Researcher: The target is a bacterial RNA polymerase sigma-70 region 4 domain-containing protein: MDEKQFQLLMEELTKIRNLLILNASKVGATSPEISKTINVSDSRVRQILTATGGKKKKALPNNQEPGN

The starting nanobody, numbered sequentially like the target, is: EVQLVESGGGLVQPGGSLRLSCAASGFIISLLTMAWFRQAPGKEREGVSGIDSQIGATYYADSVKGRFTISSDNAKNTVYLQMNSLRPEDTAVYYCARAHSEDDADPFSRDMGYWGKGTLVTVSS

Computed backbone of the complex, before any changes:
Amino acid sequence: MDEKQFQLLMEELTKIRNLLILNASKVGATSPEISKTINVSDSRVRQILTATGGKKKKALPNNQEPGN
Amino acid sequence: EVQLVESGGGLVQPGGSLRLSCAASGFIISLLTMAWFRQAPGKEREGVSGIDSQIGATYYADSVKGRFTISSDNAKNTVYLQMNSLRPEDTAVYYCARAHSEDDADPFSRDMGYWGKGTLVTVSS
Repeated sequence: MDEKQFQLLMEELTKIRNLLILNASKVGATSPEISKTINVSDSRVRQILTATGGKKKKALPNNQEPGN
Repeated sequence: EVQLVESGGGLVQPGGSLRLSCAASGFIISLLTMAWFRQAPGKEREGVSGIDSQIGATYYADSVKGRFTISSDNAKNTVYLQMNSLRPEDTAVYYCARAHSEDDADPFSRDMGYWGKGTLVTVSS
């Protein structure tokens, strides 16, 4: 497997993991439960869930304002 | 071995544009937060922009919002900073940086794990 093939595989595996995080949340797993299962911080799990369309809250950081 | 190589700096007049590039090796940029910092003479290094490709998030310091755009080309393992409407106060050495790990959620942490050597941007009339 060359470097580009490895990169693409790792990217796809990460997408699959994040989809599984979303699915686990949809069936009732909590962020701490998911965090312990995949060994990723609870804070990071919540960021991923927000971004992948889990429970949506429109909390924008100040530095993400639209430019024009 | 992790390496970050910045390029694209130079001299430009106010109102001009530059595009900085950060070629990364030894890791996959789409899996970790990448950021641009800058340091003007006599000032502390400050966060400029960050990108978290896993969640599609981009971050900007207030002083550059609307003028600078961070992006990535994951196939080339390269991060870009498009700088438009440049001002004299944007003059600085610009550094590419990478988070220690996925768990580092703050794109402007001064405790970034890896840094490039920097590229000089001079905005002068």

Modeller: All structures and outcomes here come from computation, not measurement.

Researcher: Evaluate how Ile28→His with Asp52→Glu affects this binder. Ile28, in CDR1, rests against the target's Phe6, Gln7 and Met10; Asp52, in CDR2, forms a salt bridge with target Arg44.

Modeller: This candidate probably underperforms the starting design, which stays. It has no reliable placement on the target. Histidine may be too polar for that patch, or the longer glutamate may misalign the salt bridge.

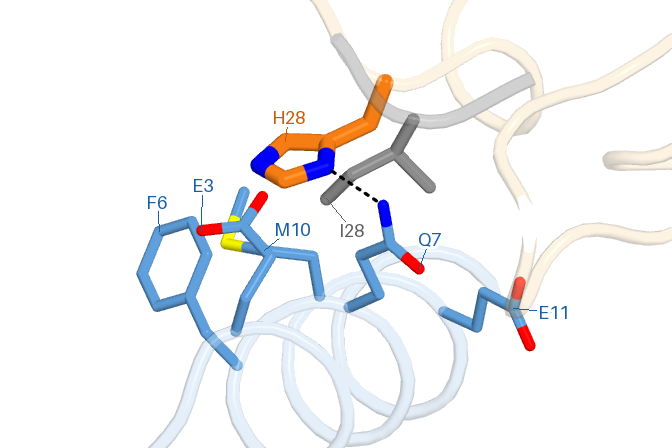
Ile28→His near target Phe6, Gln7 and Met10, with the old side chain gray, the new one orange and target residues blue. In every panel, a dashed line is a polar contact in that particular model; the text counts only contacts that most of the models share.

Researcher: Tell me what Ala105→Val does to affinity. This CDR3 alanine only grazes target Gln47.

Modeller: It raises predicted affinity, giving a new best design so far. Valine lies against target Arg44 and Gln47, the binder shifts, and its Ile55 also reaches Gln47. The extra methyl groups probably fill space along that helix.

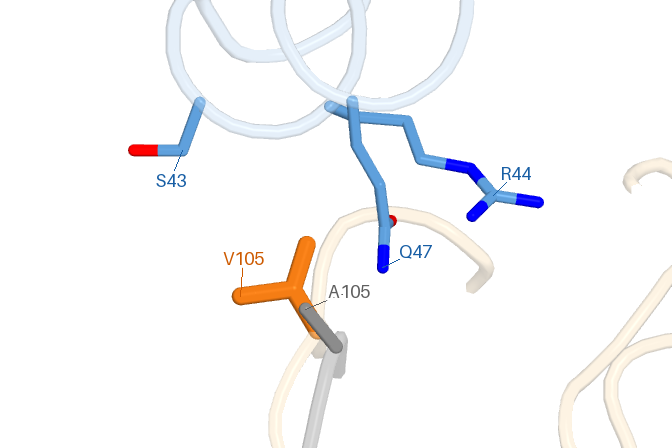
Ala105→Val beside target Ser43, Arg44 and Gln47.

Researcher: What's Asp103→Phe likely to do to binding? This CDR3 aspartate sits against Ser41, in a target loop, and hydrogen-bonds to its backbone.

Modeller: Likely diminish it greatly, so it is dropped. No dependable binding mode emerges. Phenylalanine's side chain cannot make that hydrogen bond, and its ring may crowd the loop.

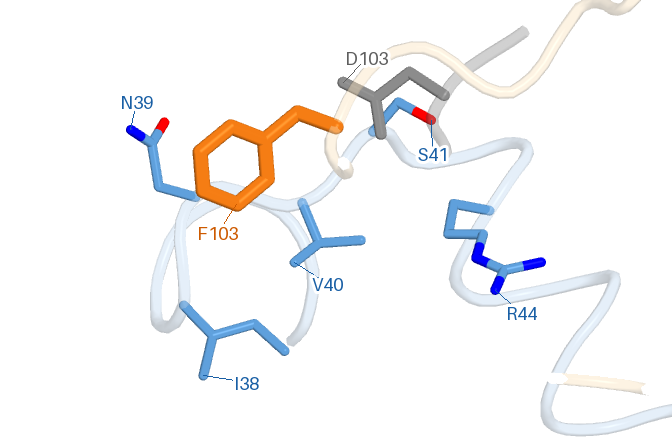
Asp103→Phe near target Val40, Ser41 and Arg44.

Researcher: Could you estimate whether Gln54→Tyr with Ile55→Phe, both in CDR2, strengthens, weakens or preserves binding? Gln54 touches target Thr14 and hydrogen-bonds to Arg17 and Asn18; Ile55 meets target Gln47, Ile48 and Ala51.

Modeller: Weakens it sharply, by this estimate, and neither change is kept. The binder's position becomes uncertain. The rings may be too bulky here, and tyrosine is unlikely to reproduce glutamine's hydrogen bonds.

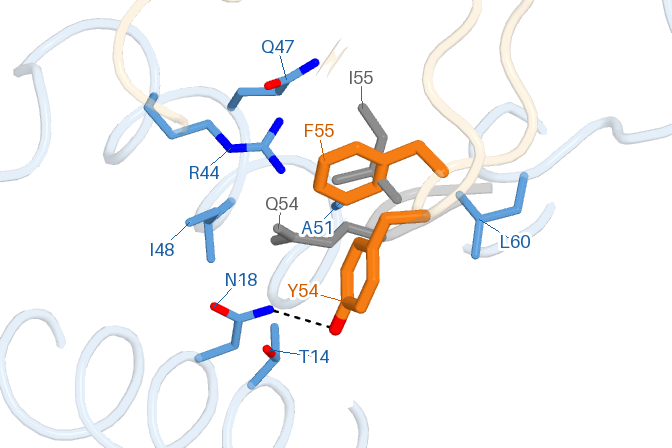
Gln54→Tyr and Ile55→Phe near target Thr14, Asn18, Ile48 and Ala51.

Researcher: With Ile28→Val and Val105→His, is binding tightened or loosened? Ile28 now contacts target Gln7 and Met10, and Val105 contacts target Arg44 and Gln47.

Modeller: Much loosened, by the look of the prediction, so both are discarded. The complex has no clear arrangement. Valine may fall short of the helix, or histidine may fit poorly where a compact nonpolar group sat.

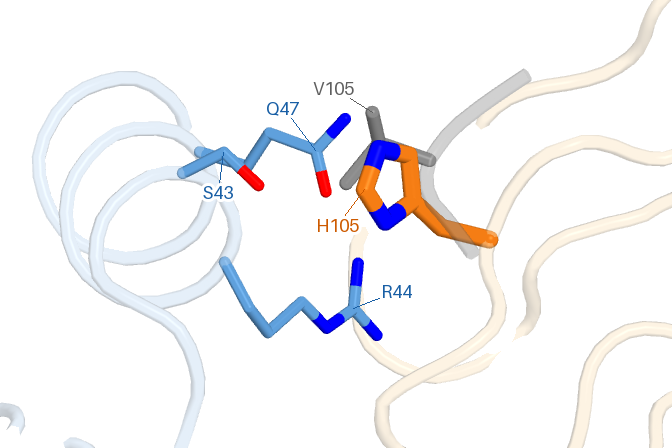
Val105→His beside target Ser43, Arg44 and Gln47.

Researcher: Is Leu31→Thr with Tyr59→Gln worth synthesizing for tighter binding? Leu31, in CDR1, leans on target Glu11 and Thr14; Tyr59, in CDR2, brushes target Gln47.

Modeller: No, it is predicted to bind far worse, and the best design so far stands. There is no trustworthy placement. Both changes trade hydrophobic surface for a smaller polar group, so either could be responsible.

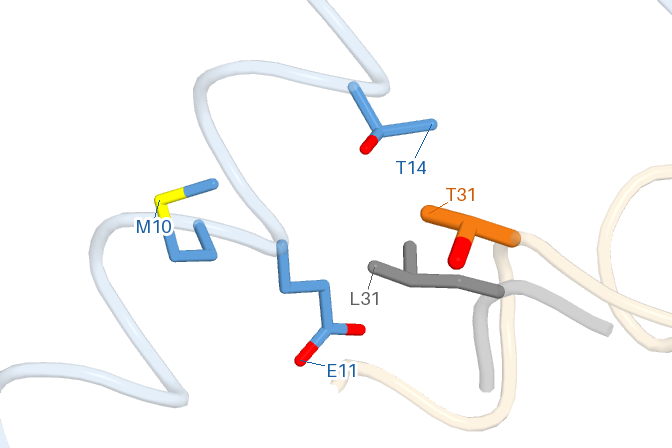
Leu31→Thr near target Met10, Glu11 and Thr14.

Researcher: Evaluate Thr58→Arg with Asp103→Asn. Thr58, in CDR2, has no lasting target contact; Asp103 holds the backbone of target Ser41.

Modeller: The candidate probably matches the best design so far, without replacing it. Arg58 skims target Gln64, and binder Glu102 loses its packing against target Arg44. Asn103 keeps the Ser41 contact and hydrogen bond, suggesting that size and hydrogen bonding matter more there than charge.

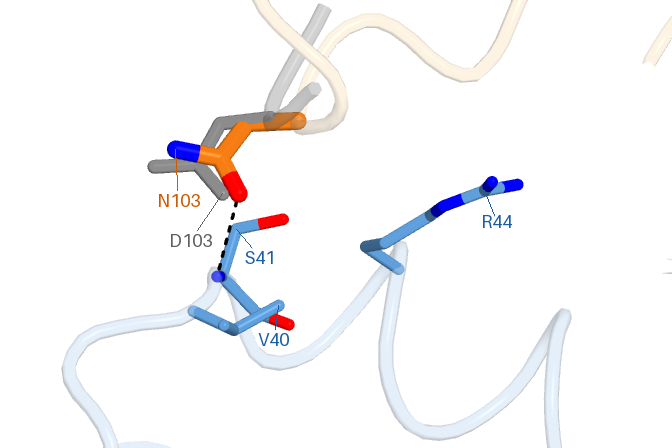
Asp103→Asn beside target Val40, Ser41 and Arg44.

Researcher: Tell me what Tyr59→Leu with Asp103→Leu does to affinity. Tyr59 lightly touches target Gln47, and Asp103 hydrogen-bonds to target Ser41.

Modeller: It lowers predicted affinity steeply and is set aside. The binder finds no convincing position. Leucine resembles asparagine in size but lacks its polar group, which fits a need for hydrogen bonding at 103, though losing Tyr59 may contribute.

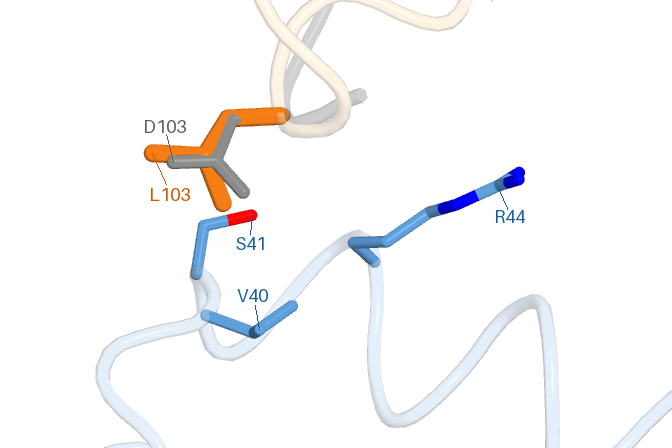
Asp103→Leu, laid onto the earlier design's pose, near target Val40, Ser41 and Arg44.

Researcher: What are Ile28→Phe and Gly56→Ser likely to do to binding? Ile28 rests on target Gln7 and Met10; Gly56, in CDR2, makes no steady contact.

Modeller: Likely enhance it, and both are carried forward. The binder shifts, and Phe28 lies against target Glu3, Phe6 and Gln7, while Ser56 still has no regular partner. The broad ring plausibly suits the helix surface around Phe6, but serine could also help by restraining its loop.

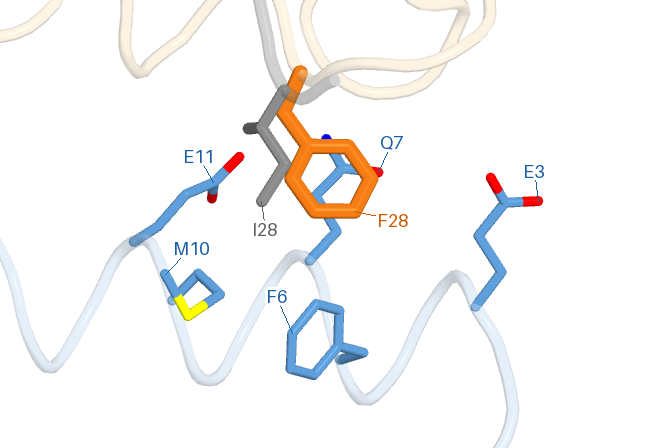
Ile28→Phe near target Glu3, Phe6, Gln7 and Met10.

Researcher: What's your best estimate for Phe28→Met with Leu31→Val: is binding strengthened, weakened or preserved? Phe28 covers target Glu3, Phe6 and Gln7; Leu31 covers target Met10, Glu11 and Thr14.

Modeller: Greatly weakened, by this estimate, so Phe28 and Leu31 stay. The predicted placement is unreliable. Both replacements are hydrophobic, so shape may matter: methionine lacks a flat ring, and valine has less reach.

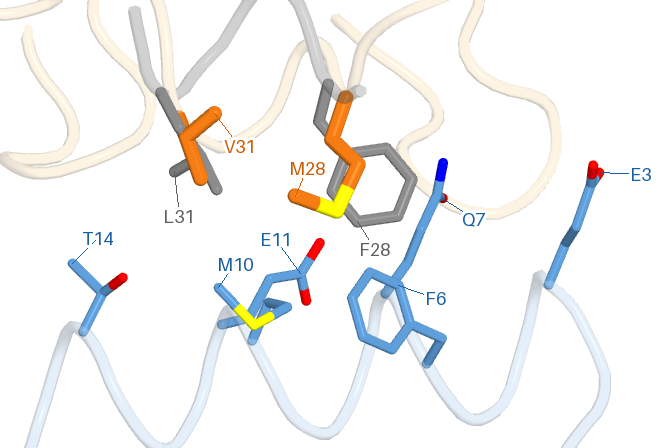
Phe28→Met and Leu31→Val near target Phe6, Gln7, Met10 and Thr14.

Researcher: With Asp52→Glu and Gln54→Glu, is binding tightened or loosened? Asp52 pairs with target Arg44; Gln54 touches target Thr14 and hydrogen-bonds to Arg17, Asn18 and now Arg44.

Modeller: Loosened considerably, the prediction suggests, and neither is retained. No well-defined complex appears. Acids might seem suited to those arginines, but Glu54 loses glutamine's hydrogen-bond donor and adds charge near the binder's other acids. Glu52 may also be too long.

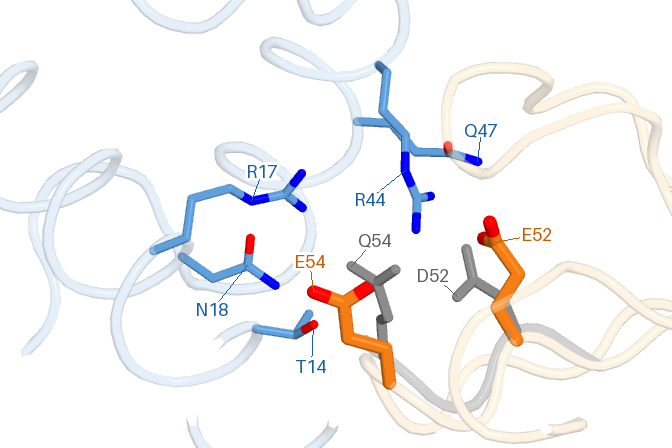
Asp52→Glu and Gln54→Glu, laid onto the earlier design's pose, near target Arg17, Asn18 and Arg44.

Researcher: Is Phe28→Ile with Val105→Asp worth synthesizing for tighter binding? Phe28 meets target Glu3, Phe6 and Gln7; Val105 meets target Ser43, Arg44 and Gln47.

Modeller: No, it probably binds far worse, so it goes no further. Its position on the target is unresolved. Earlier designs tolerated Ile28, which casts suspicion on burying a charge at 105, although losing the ring may add to the cost.

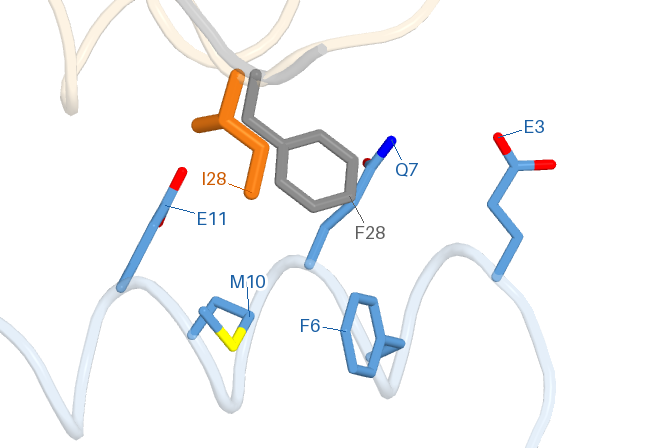
Phe28→Ile near target Glu3, Phe6, Gln7 and Met10.

Researcher: Evaluate Ile29→Val in CDR1 with Ala57→Val in CDR2. Neither original residue consistently touches the target.

Modeller: This candidate probably outperforms the best design so far and takes its place. Val29 still makes no steady contact, and Val57 just reaches target Ala51. So light a touch explains little; the loops may be better shaped.

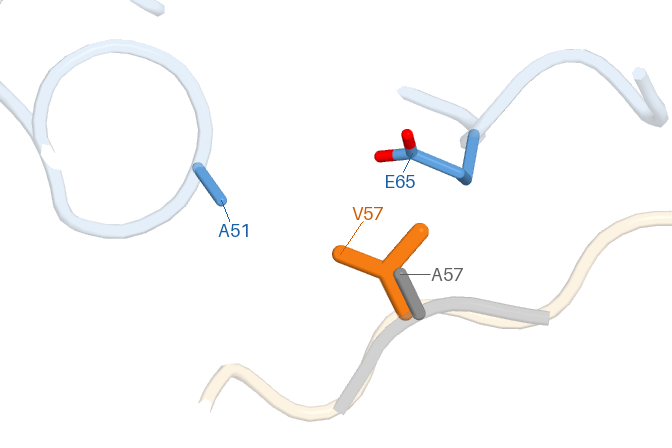
Ala57→Val near target Ala51 and Glu65.

Researcher: Tell me what Ser53→Gly in CDR2 with Ala99→His in CDR3 does to affinity. Neither has a regular target contact beforehand.

Modeller: The pair raises predicted affinity, and both are kept. Neither new residue engages the target directly. Binder Val57 gains contact with target Pro66, and Asp103's backbone gains a hydrogen bond to target Ser41. Meanwhile, binder Ile55 and Glu102 lose packing against target Gln47 and Arg44, respectively. I infer an indirect effect on loop conformation, from either change or both.

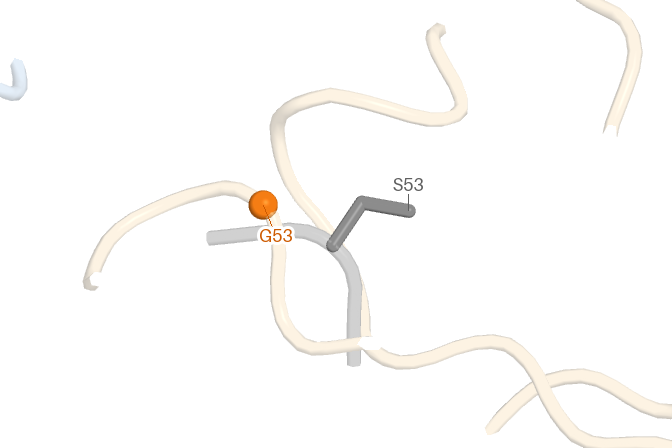
Ser53→Gly, with no target residue close enough to draw.

Researcher: What are Met34→Val in CDR1 and Arg110→Leu in CDR3 likely to do to binding? Neither residue has a steady hold on the target.

Modeller: Likely nothing, so they are not adopted. Both positions remain uninvolved, which may be why. Binder Glu102 regains packing against target Arg44 but loses a backbone hydrogen bond to it.

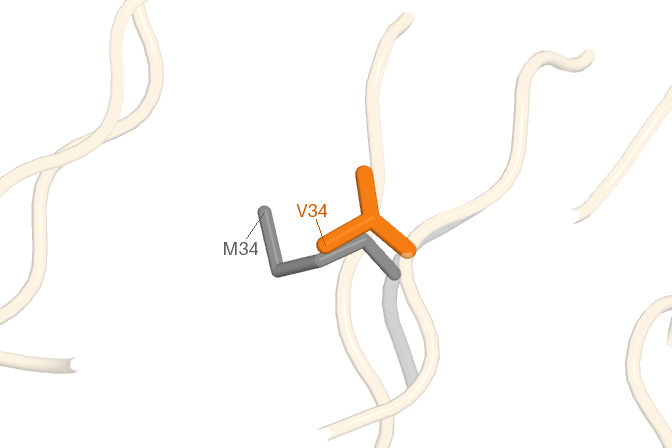
Met34→Val, with no target residue near enough to show.

Researcher: Could you estimate whether Met34→Val alone strengthens, weakens or preserves binding? Again, the methionine has no steady target contact.

Modeller: Preserves it, by this estimate, and Met34 stays. Val34 makes no steady contact either. Glu102 makes the same trade, while binder Phe28 and Val57 lose contact with target Glu3 and Pro66, respectively. The similar outcome suggests that Arg110→Leu also mattered little.

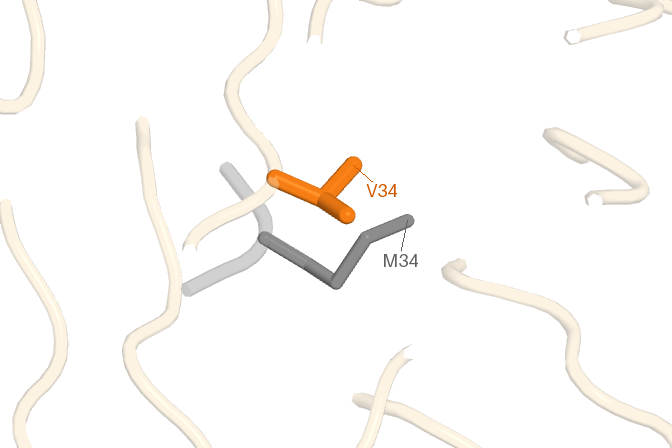
Met34→Val as a single change, with no target residue within drawing range.

Researcher: Which design is best overall?

Modeller: The one carrying Ile28→Phe, Ile29→Val, Ser53→Gly, Gly56→Ser, Ala57→Val, Ala99→His and Ala105→Val. It is predicted to bind far better than the start, with moderate confidence in the interface.

Its sequence is: EVQLVESGGGLVQPGGSLRLSCAASGFFVSLLTMAWFRQAPGKEREGVSGIDGQISVTYYADSVKGRFTISSDNAKNTVYLQMNSLRPEDTAVYYCARHHSEDDVDPFSRDMGYWGKGTLVTVSS

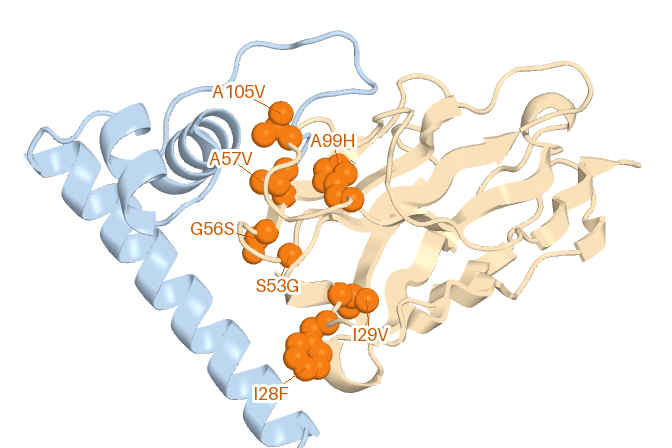
The whole final complex, with the target pale blue, the binder pale orange and side chains that differ from the start as orange spheres.

Researcher: What does this target want from a binder?

Modeller: Along the target's first helix, the predictions favor a phenylalanine ring at binder position 28 against Glu3, Phe6 and Gln7, Ser30 hydrogen-bonding to Glu11, and Leu31 against Glu11 and Thr14.

At the polar center, they favor keeping the binder's Asp52 paired with target Arg44, Glu102 paired with Arg17 and Arg44, and neutral Gln54 hydrogen-bonding to both arginines and Asn18. Position 103 appears to need a small hydrogen-bonding side chain, aspartate or asparagine, for the target's Ser41 backbone.

Nearby, they favor compact hydrophobic groups on the binder: Val105 against target Ser43, Arg44 and Gln47, Ile55 against Ile48 and Ala51, and Val57 against Pro66. Binder Tyr59 ends up hydrogen-bonding to target Gln47 and touching Gln64 and Pro66. Positions with no direct contact may help by shaping the loops.

The predictions disfavor hydrophobic residues at 103, histidine or aspartate at 105, glutamate at 52 or 54, rings at 54 and 55, shorter side chains at 31, and replacing Tyr59. Only Ala105→Val and Asp103→Phe alter predicted binding as single changes, so lessons drawn from pairs are more tentative.